The target is the toxin RelE from Actinomycetes.

Target sequence: MSEYRTVFRPEAQTELRKVPRDMALRILAKLTELESDPLGLNTTALVSQPDRRRLRVGDYRVIYAIDNGELVVWAVHVGHRSTVYDA

Starting minibinder sequence: SRRERRIRELRRRIRRAARDALRAARKLFGRIGRPDELRRVEHAVRESSSGLNLAFLADIIEAHLGKDGDAQVLVGAIQRLAAARQQLHEAL

The two are predicted to dock like this:
């Protein structure tokens, strides 16, 4: 079974708590979808850090990494597109 | 075996906690008029096998609605679901 689980780094937890509730719930729903397909829709690799990926949810972005050995999606940063740099 | 009995028990706890969470979410988000948020919570409760993702869902609801009594019921149900999911992950 290839289902991944999401783990939030402390910075991403703090950032997601600051996101408006309706958007935070939407981001969590999209991360649930990534547990079955971490390369799914609305995701792209970061140009300068190809081991990191970006999930787009409305005007927000989640920066994450995939650990295929442990089957983990590491949520690293969450933020509005105007404050999350393209790495 | 003891492991098989524990897995069956955990699956029963998951079903009960998920049912409680869905009922509580419908009550809360129905009362405050947020059907889009209800849909997102129902999706996560039904579909996530990650106890960590579910625990954070409870944290978000508590952070934003923590003084609401219906929200506290929902948070408790999601926390029980998250714990049972994490224990099942460890048992499998």
């Amino acid at each position: 079974m290839s289902e991944y689980r999401t783990v939030f780094r402390p910075e991403a937890q703090t950032e997601l708590r600051k996101v408006p509730r309706d958007m935070a719930l939407r981001i969590l729903a999209k991360l649930t979808e990534l547990e079955s397909d971490p390369l799914g829709l609305n995701t792209t690799a970061l140009v300068s850090q190809p081991d990191r990926r970006r999930l787009r949810v409305g005007d927000y972005r989640v920066i994450y990494a995939i650990d295929n050995g442990e089957l983990v999606v590491w949520a690293v940063h969450v933020g509005h597109r105007s404050t999350v740099y393209d790495a | 075996s003891r492991r098989e009995r524990r897995i069956r028990e955990l699956r029963r706890r998951i079903r009960r906690a998920a049912r409680d969470a869905l009922r509580a979410a419908r009550k809360l988000f129905g009362r405050i008029g947020r059907p889009d948020e209800l849909r997102r919570v129902e999706h996560a409760v039904r579909e996530s096998s990650s106890g960590l993702n579910l625990a954070f869902l409870a944290d978000i609801i508590e952070a934003h609605l923590g003084k609401d009594g219906d929200a506290q019921v929902l948070v408790g149900a999601i926390q029980r679901l998250a714990a049972a999911r994490q224990q099942l992950h460890e048992a499998l």

Nothing here is measured at the bench: all structures and effects on binding are computed predictions.

## Trial 1

Problem: How does the binder fare with glutamine in place of Glu37 and valine in place of Leu57?

Solution: It ranks far lower than the starting design, which stays the baseline, the best design so far. Glu37 in binder helix 2 forms a salt bridge with target Arg21, while Leu57 in helix 3 touches target Leu28. Losing the charge or shortening the hydrophobic side chain could be responsible, but the variant's placement is uncertain.

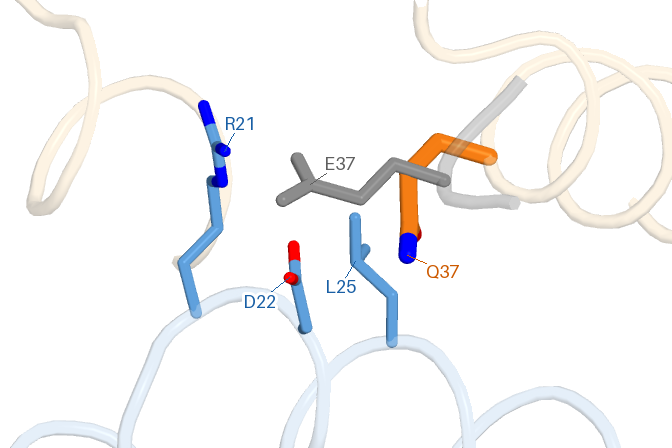
Glutamine (orange) in place of Glu37 (gray), with target Arg21, Asp22 and Leu25 (blue). Only one of the repeated predictions is pictured each time, with dashes for its possible hydrogen bonds; the text goes by what most predictions agree on, which may be fewer bonds.

## Trial 2

Problem: What follows from phenylalanine in place of Ile60 and threonine in place of Leu65, both in binder helix 3?

Solution: The pair is predicted to diminish binding. In the baseline, Ile60 lies against target Leu16, Arg17 and Leu28, and Leu65 against target Arg21. The ring may crowd its neighbours, or threonine may offer too little nonpolar surface; no reliable structure settles it.

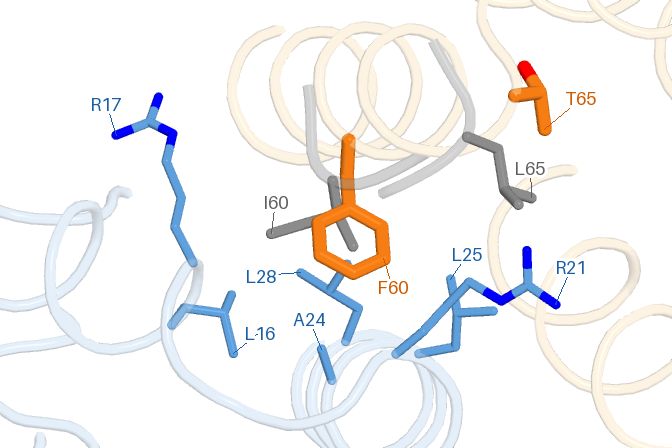
Phenylalanine in place of Ile60 and threonine in place of Leu65, with target Leu16, Arg17, Arg21 and Leu28.

## Trial 3

Problem: How does the binder respond to glutamate in place of Ser50 and aspartate in place of Asn53?

Solution: It ranks far lower. The loop residue Ser50 touches target Arg5, and Asn53 in helix 3 hydrogen-bonds to target Thr32 and Glu35. Aspartate might repel that glutamate, though the new contacts are uncertain and neither edit is tested alone.

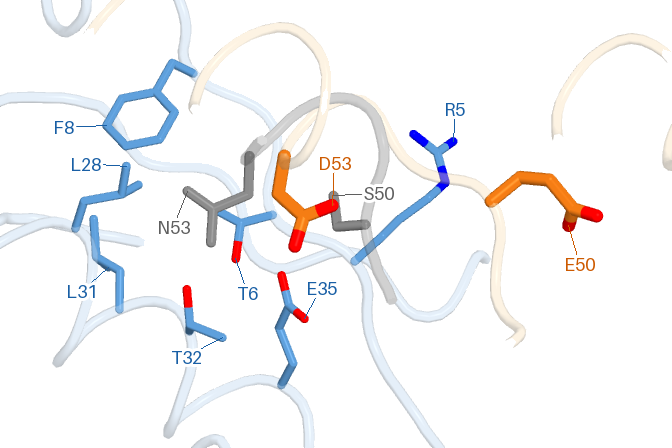
Glutamate in place of Ser50 and aspartate in place of Asn53, with target Arg5, Thr32 and Glu35.

## Trial 4

Problem: What does leucine in place of His64 do in binder helix 3?

Solution: It is predicted to diminish binding greatly. His64 rests against target Arg21, and its flat, polar ring may suit arginine better than a branched hydrocarbon does. Where leucine would sit is unclear.

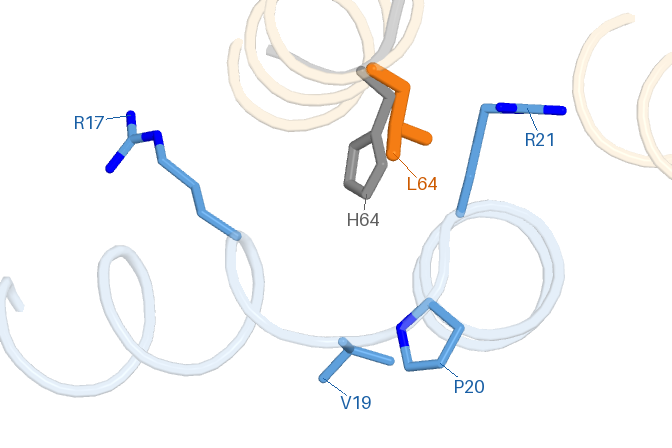
Leucine in place of His64, overlaid on the earlier design's pose, with target Arg17 and Arg21.

## Trial 5

Problem: Where does the binder rank with asparagine in place of Glu37 and phenylalanine in place of His89?

Solution: It ranks lower. Asparagine cannot keep the salt bridge to target Arg21, and phenylalanine removes polar atoms from helix 4, where His89 meets target Arg5. Either could matter, and the modelled complex is too uncertain to separate them.

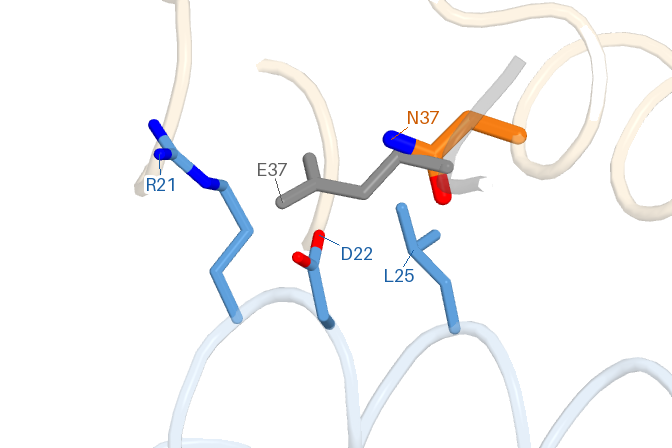
Asparagine in place of Glu37, with target Arg21, Asp22 and Leu25.

## Trial 6

Problem: What is the effect of serine in place of Ile61 in binder helix 3?

Solution: The variant ranks far lower. Contacts do not explain this, since Ile61 has no consistent partner on the target and the variant cannot be placed reliably. Isoleucine may support the binder's own hydrophobic core.

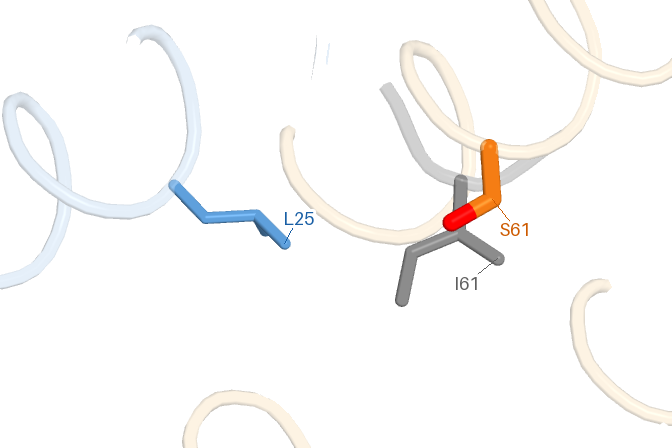
Serine in place of Ile61, with target Leu25.

## Trial 7

Problem: What happens with serine in place of Arg40 in binder helix 2?

Solution: The edit is predicted to boost binding greatly, and it enters the baseline. Arg40 lies against target Leu25, Arg26 and Ala29, bringing two positive charges close together. Serine keeps only the Leu25 contact, so relief from repulsion or crowding probably outweighs the lost packing.

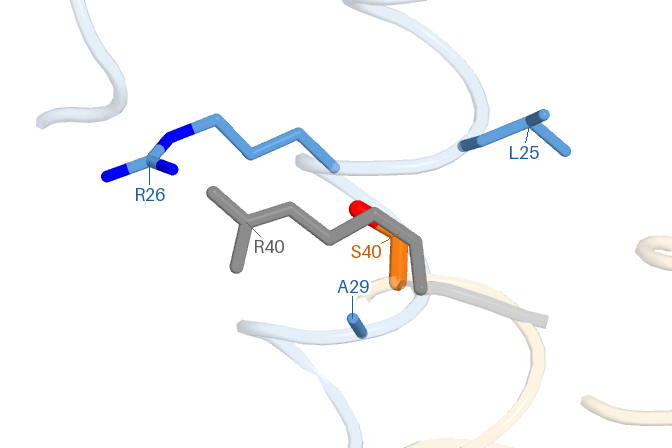
Serine in place of Arg40, with target Leu25, Arg26 and Ala29.

## Trial 8

Problem: How does this baseline take lysine in place of Glu37?

Solution: The result ranks far lower. Glu37 pairs with target Arg21 and touches target Asp22 and Leu25. Reversing its charge probably turns attraction to the arginine into repulsion, although no dependable bound structure emerges.

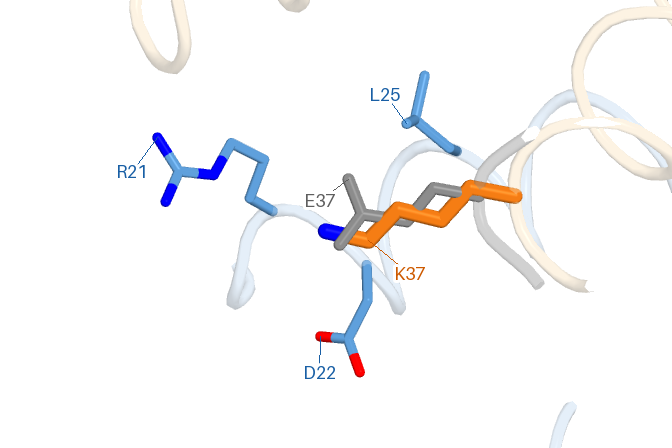
Lysine in place of Glu37, with target Arg21, Asp22 and Leu25.

## Trial 9

Problem: What do isoleucine in place of Phe29 and glutamine in place of Asp59 do to the binder?

Solution: Together they diminish predicted binding. Phe29 in helix 1 grazes target Leu25, whereas isoleucine makes no lasting contact. In helix 3, the salt bridge from Asp59 to target Arg17 becomes a hydrogen bond. Either change could carry the cost.

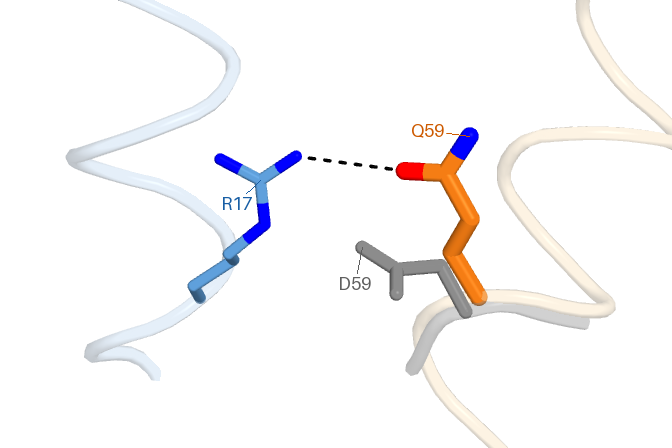
Glutamine in place of Asp59, with target Arg17.

## Trial 10

Problem: How does the binder fare with leucine in place of Glu37 and aspartate in place of Ile60?

Solution: It ranks far lower. Leucine gives up the salt bridge to target Arg21, and aspartate puts a charge where Ile60 offers nonpolar surface to target Arg17. Both are plausible costs, but the new arrangement is unresolved.

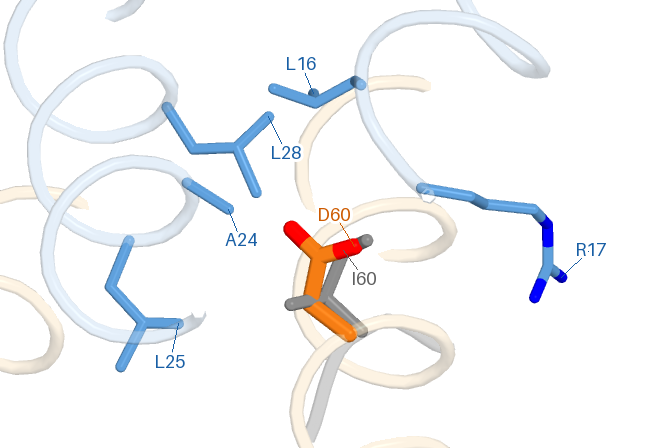
Aspartate in place of Ile60, overlaid on the earlier design's pose, with target Leu16, Arg17 and Leu28.

## Trial 11

Problem: What comes of aspartate in place of Leu65 in binder helix 3?

Solution: Binding is predicted to diminish, even though packing against target Arg21 gives way to a salt bridge with it. The ion pair may not repay the cost of stripping water from aspartate and losing leucine's hydrophobic surface.

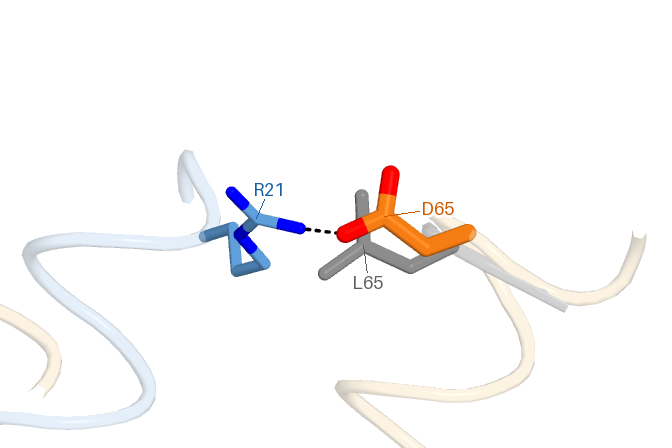
Aspartate in place of Leu65, with target Arg21.

## Trial 12

Problem: Where do alanine in place of Ser40 and arginine in place of His89 leave the binder?

Solution: It ranks lower. Alanine touches target Leu25 just as serine does. His89 both packs against and hydrogen-bonds to target Arg5, which the like-charged arginine only brushes. That points toward position 89, without isolating it.

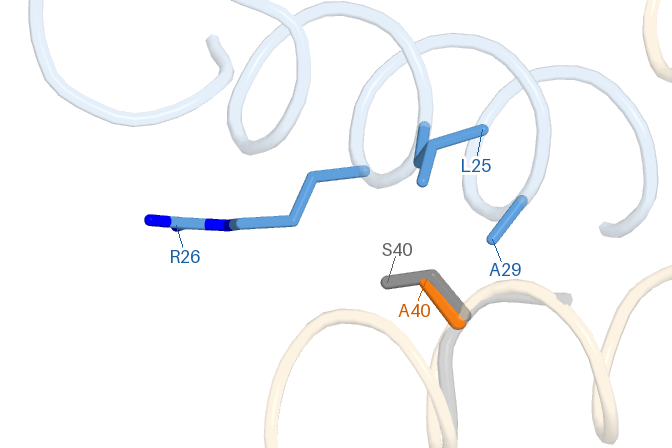
Alanine in place of Ser40, with target Leu25, Arg26 and Ala29.

## Trial 13

Problem: What does leucine in place of His43 do in binder helix 2?

Solution: The ranking is about level, and the baseline stands. Leucine keeps histidine's contacts with target Ala29 and Glu33 and adds target Thr32. This partly polar patch seems to accept either side chain.

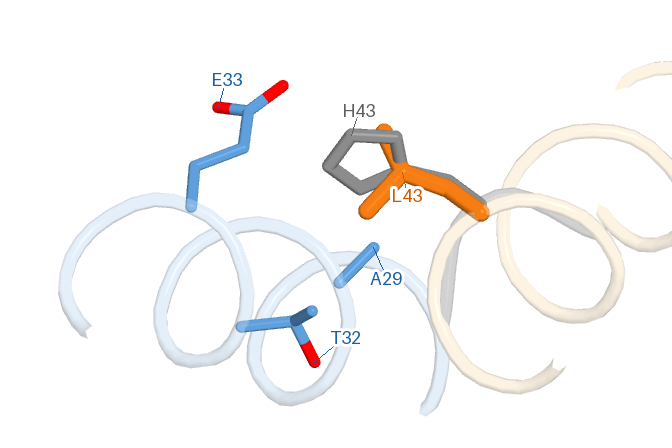
Leucine in place of His43, with target Ala29, Thr32 and Glu33.

## Trial 14

Problem: How does the binder respond to leucine in place of Ile32 and alanine in place of Glu37?

Solution: Predicted binding diminishes sharply. Position 32 in helix 1 loses a faint contact with target Arg21. Alanine loses the salt bridge to that arginine and scarcely reaches target Asp22 and Leu25, though binder Asn53 gains a hydrogen bond to target Glu35. Every variant lacking Glu37 ranks lower, suggesting that its charge matters.

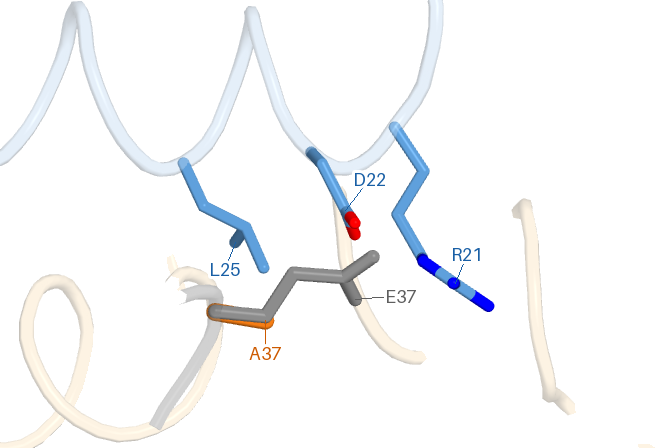
Alanine in place of Glu37, with target Arg21, Asp22 and Leu25.

## Trial 15

Problem: What is the effect on the binder of threonine in place of Asp59?

Solution: Predicted binding is essentially unchanged, so the baseline keeps aspartate. The salt bridge to target Arg17 fades to a glancing contact, and binder Phe56 also leaves that arginine, while binder Ile60 picks up target Leu28. The bridge appears dispensable or compensated, which casts some suspicion on the Phe29 edit in trial 9.

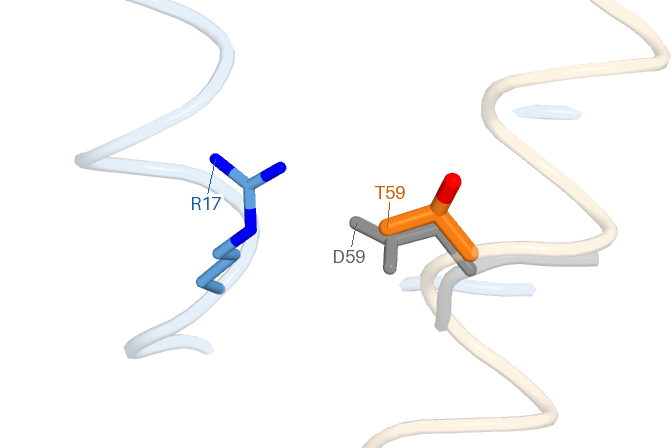
Threonine in place of Asp59, with target Arg17.

## Trial 16

Problem: Where does the binder rank with isoleucine in place of Phe29 and leucine in place of Val41?

Solution: It ranks far lower. Val41 in helix 2 sits against target Leu25, which Phe29 also skims. Reshaping both may spoil the fit there or between the binder's helices, but the variant has no trustworthy placement to confirm it.

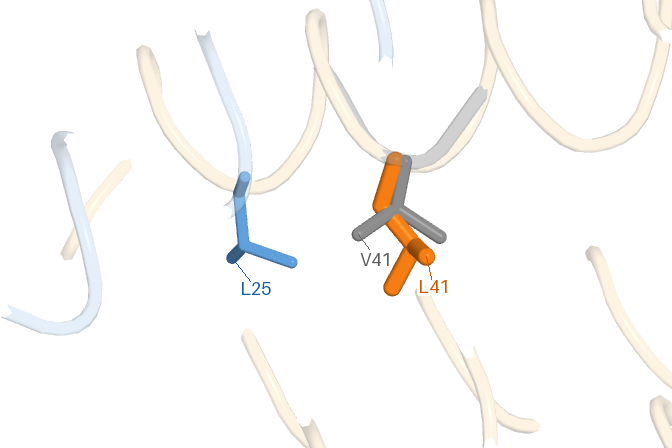
Leucine in place of Val41, with target Leu25.

## Trial 17

Problem: What follows from proline in place of Ala44 in binder helix 2 and alanine in place of Leu52 in helix 3?

Solution: The variant ranks higher and becomes the baseline. Ala44 only brushes target Ala29 and Thr32, whereas proline settles against Ala29. Position 52 trades packing on target Val7 for light contact with target Thr6 and Phe8. Binder His43, Ser49 and Asn53 gain contacts with target Thr32, Glu3 and Glu35, respectively. The binder may be reseating slightly, through either edit or both.

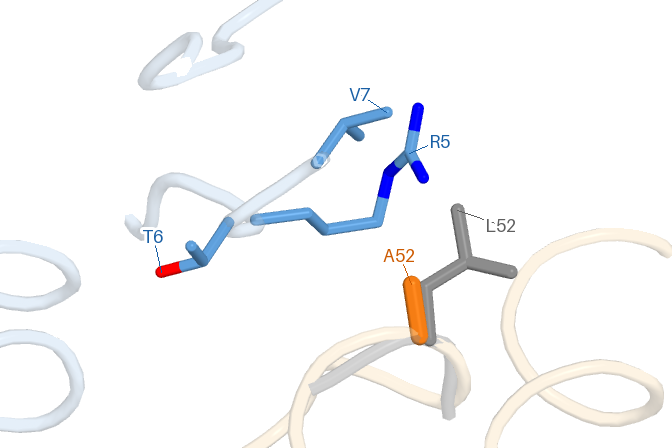
Alanine in place of Leu52, with target Arg5, Thr6 and Val7.

## Trial 18

Problem: What happens with leucine in place of Asn53 and methionine in place of Phe56 in binder helix 3?

Solution: The pair is predicted to boost binding, and both edits are kept. Leucine gives up hydrogen bonds to target Thr32 and Glu35, retains target Thr6, and reaches target Phe8, Leu28 and Leu31. Methionine keeps the ring's contacts with target Phe8, Gln13, Leu16 and Arg17 and adds Leu28. Binder Ala52 and Ile60 gain target Val7 and Leu16, respectively, while binder Ser49 loses target Glu3. Fuller burial of hydrophobic surface probably explains the joint gain.

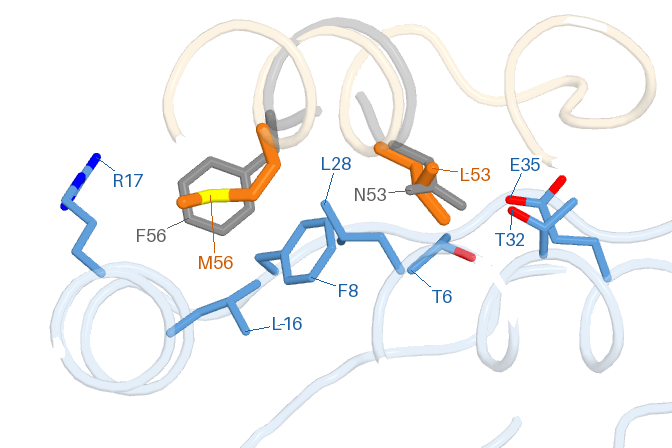
Leucine in place of Asn53 and methionine in place of Phe56, with target Phe8, Leu16 and Leu28.

## What RelE wants from a binder

The best design carries Ser40, Pro44, Ala52, Leu53 and Met56. It ranks far higher than the start, and its interface is predicted with confidence.

Final sequence: SRRERRIRELRRRIRRAARDALRAARKLFGRIGRPDELRSVEHPVRESSSGALLAMLADIIEAHLGKDGDAQVLVGAIQRLAAARQQLHEAL

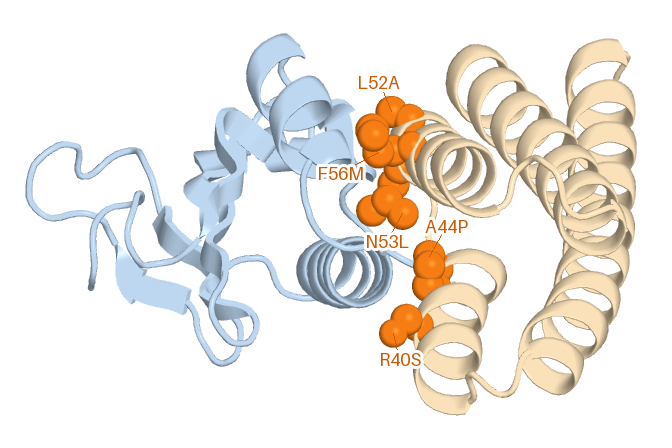
The final complex, with the target pale blue, the binder pale orange and side chains that differ from the start as orange spheres.

The predictions favor hydrophobic side chains at binder positions 53, 56, 57 and 60, covering the target's Phe8, Leu16, Leu28 and Leu31. In helix 2, they favor glutamate at 37 to pair with target Arg21, with a small, neutral residue at 40 and valine at 41 against target Leu25. They also favor keeping binder His64 and Leu65 against target Arg21 and binder His89 beside target Arg5, and taking Pro44 and Ala52 together. Binder positions 43 and 59 allow some latitude.

The predictions disfavor positive charge at binder positions 37 and 40, and polar replacements for Ile61 or Leu65. Acidic residues at 53 and 60 also look unfavorable, though each is seen only alongside another edit.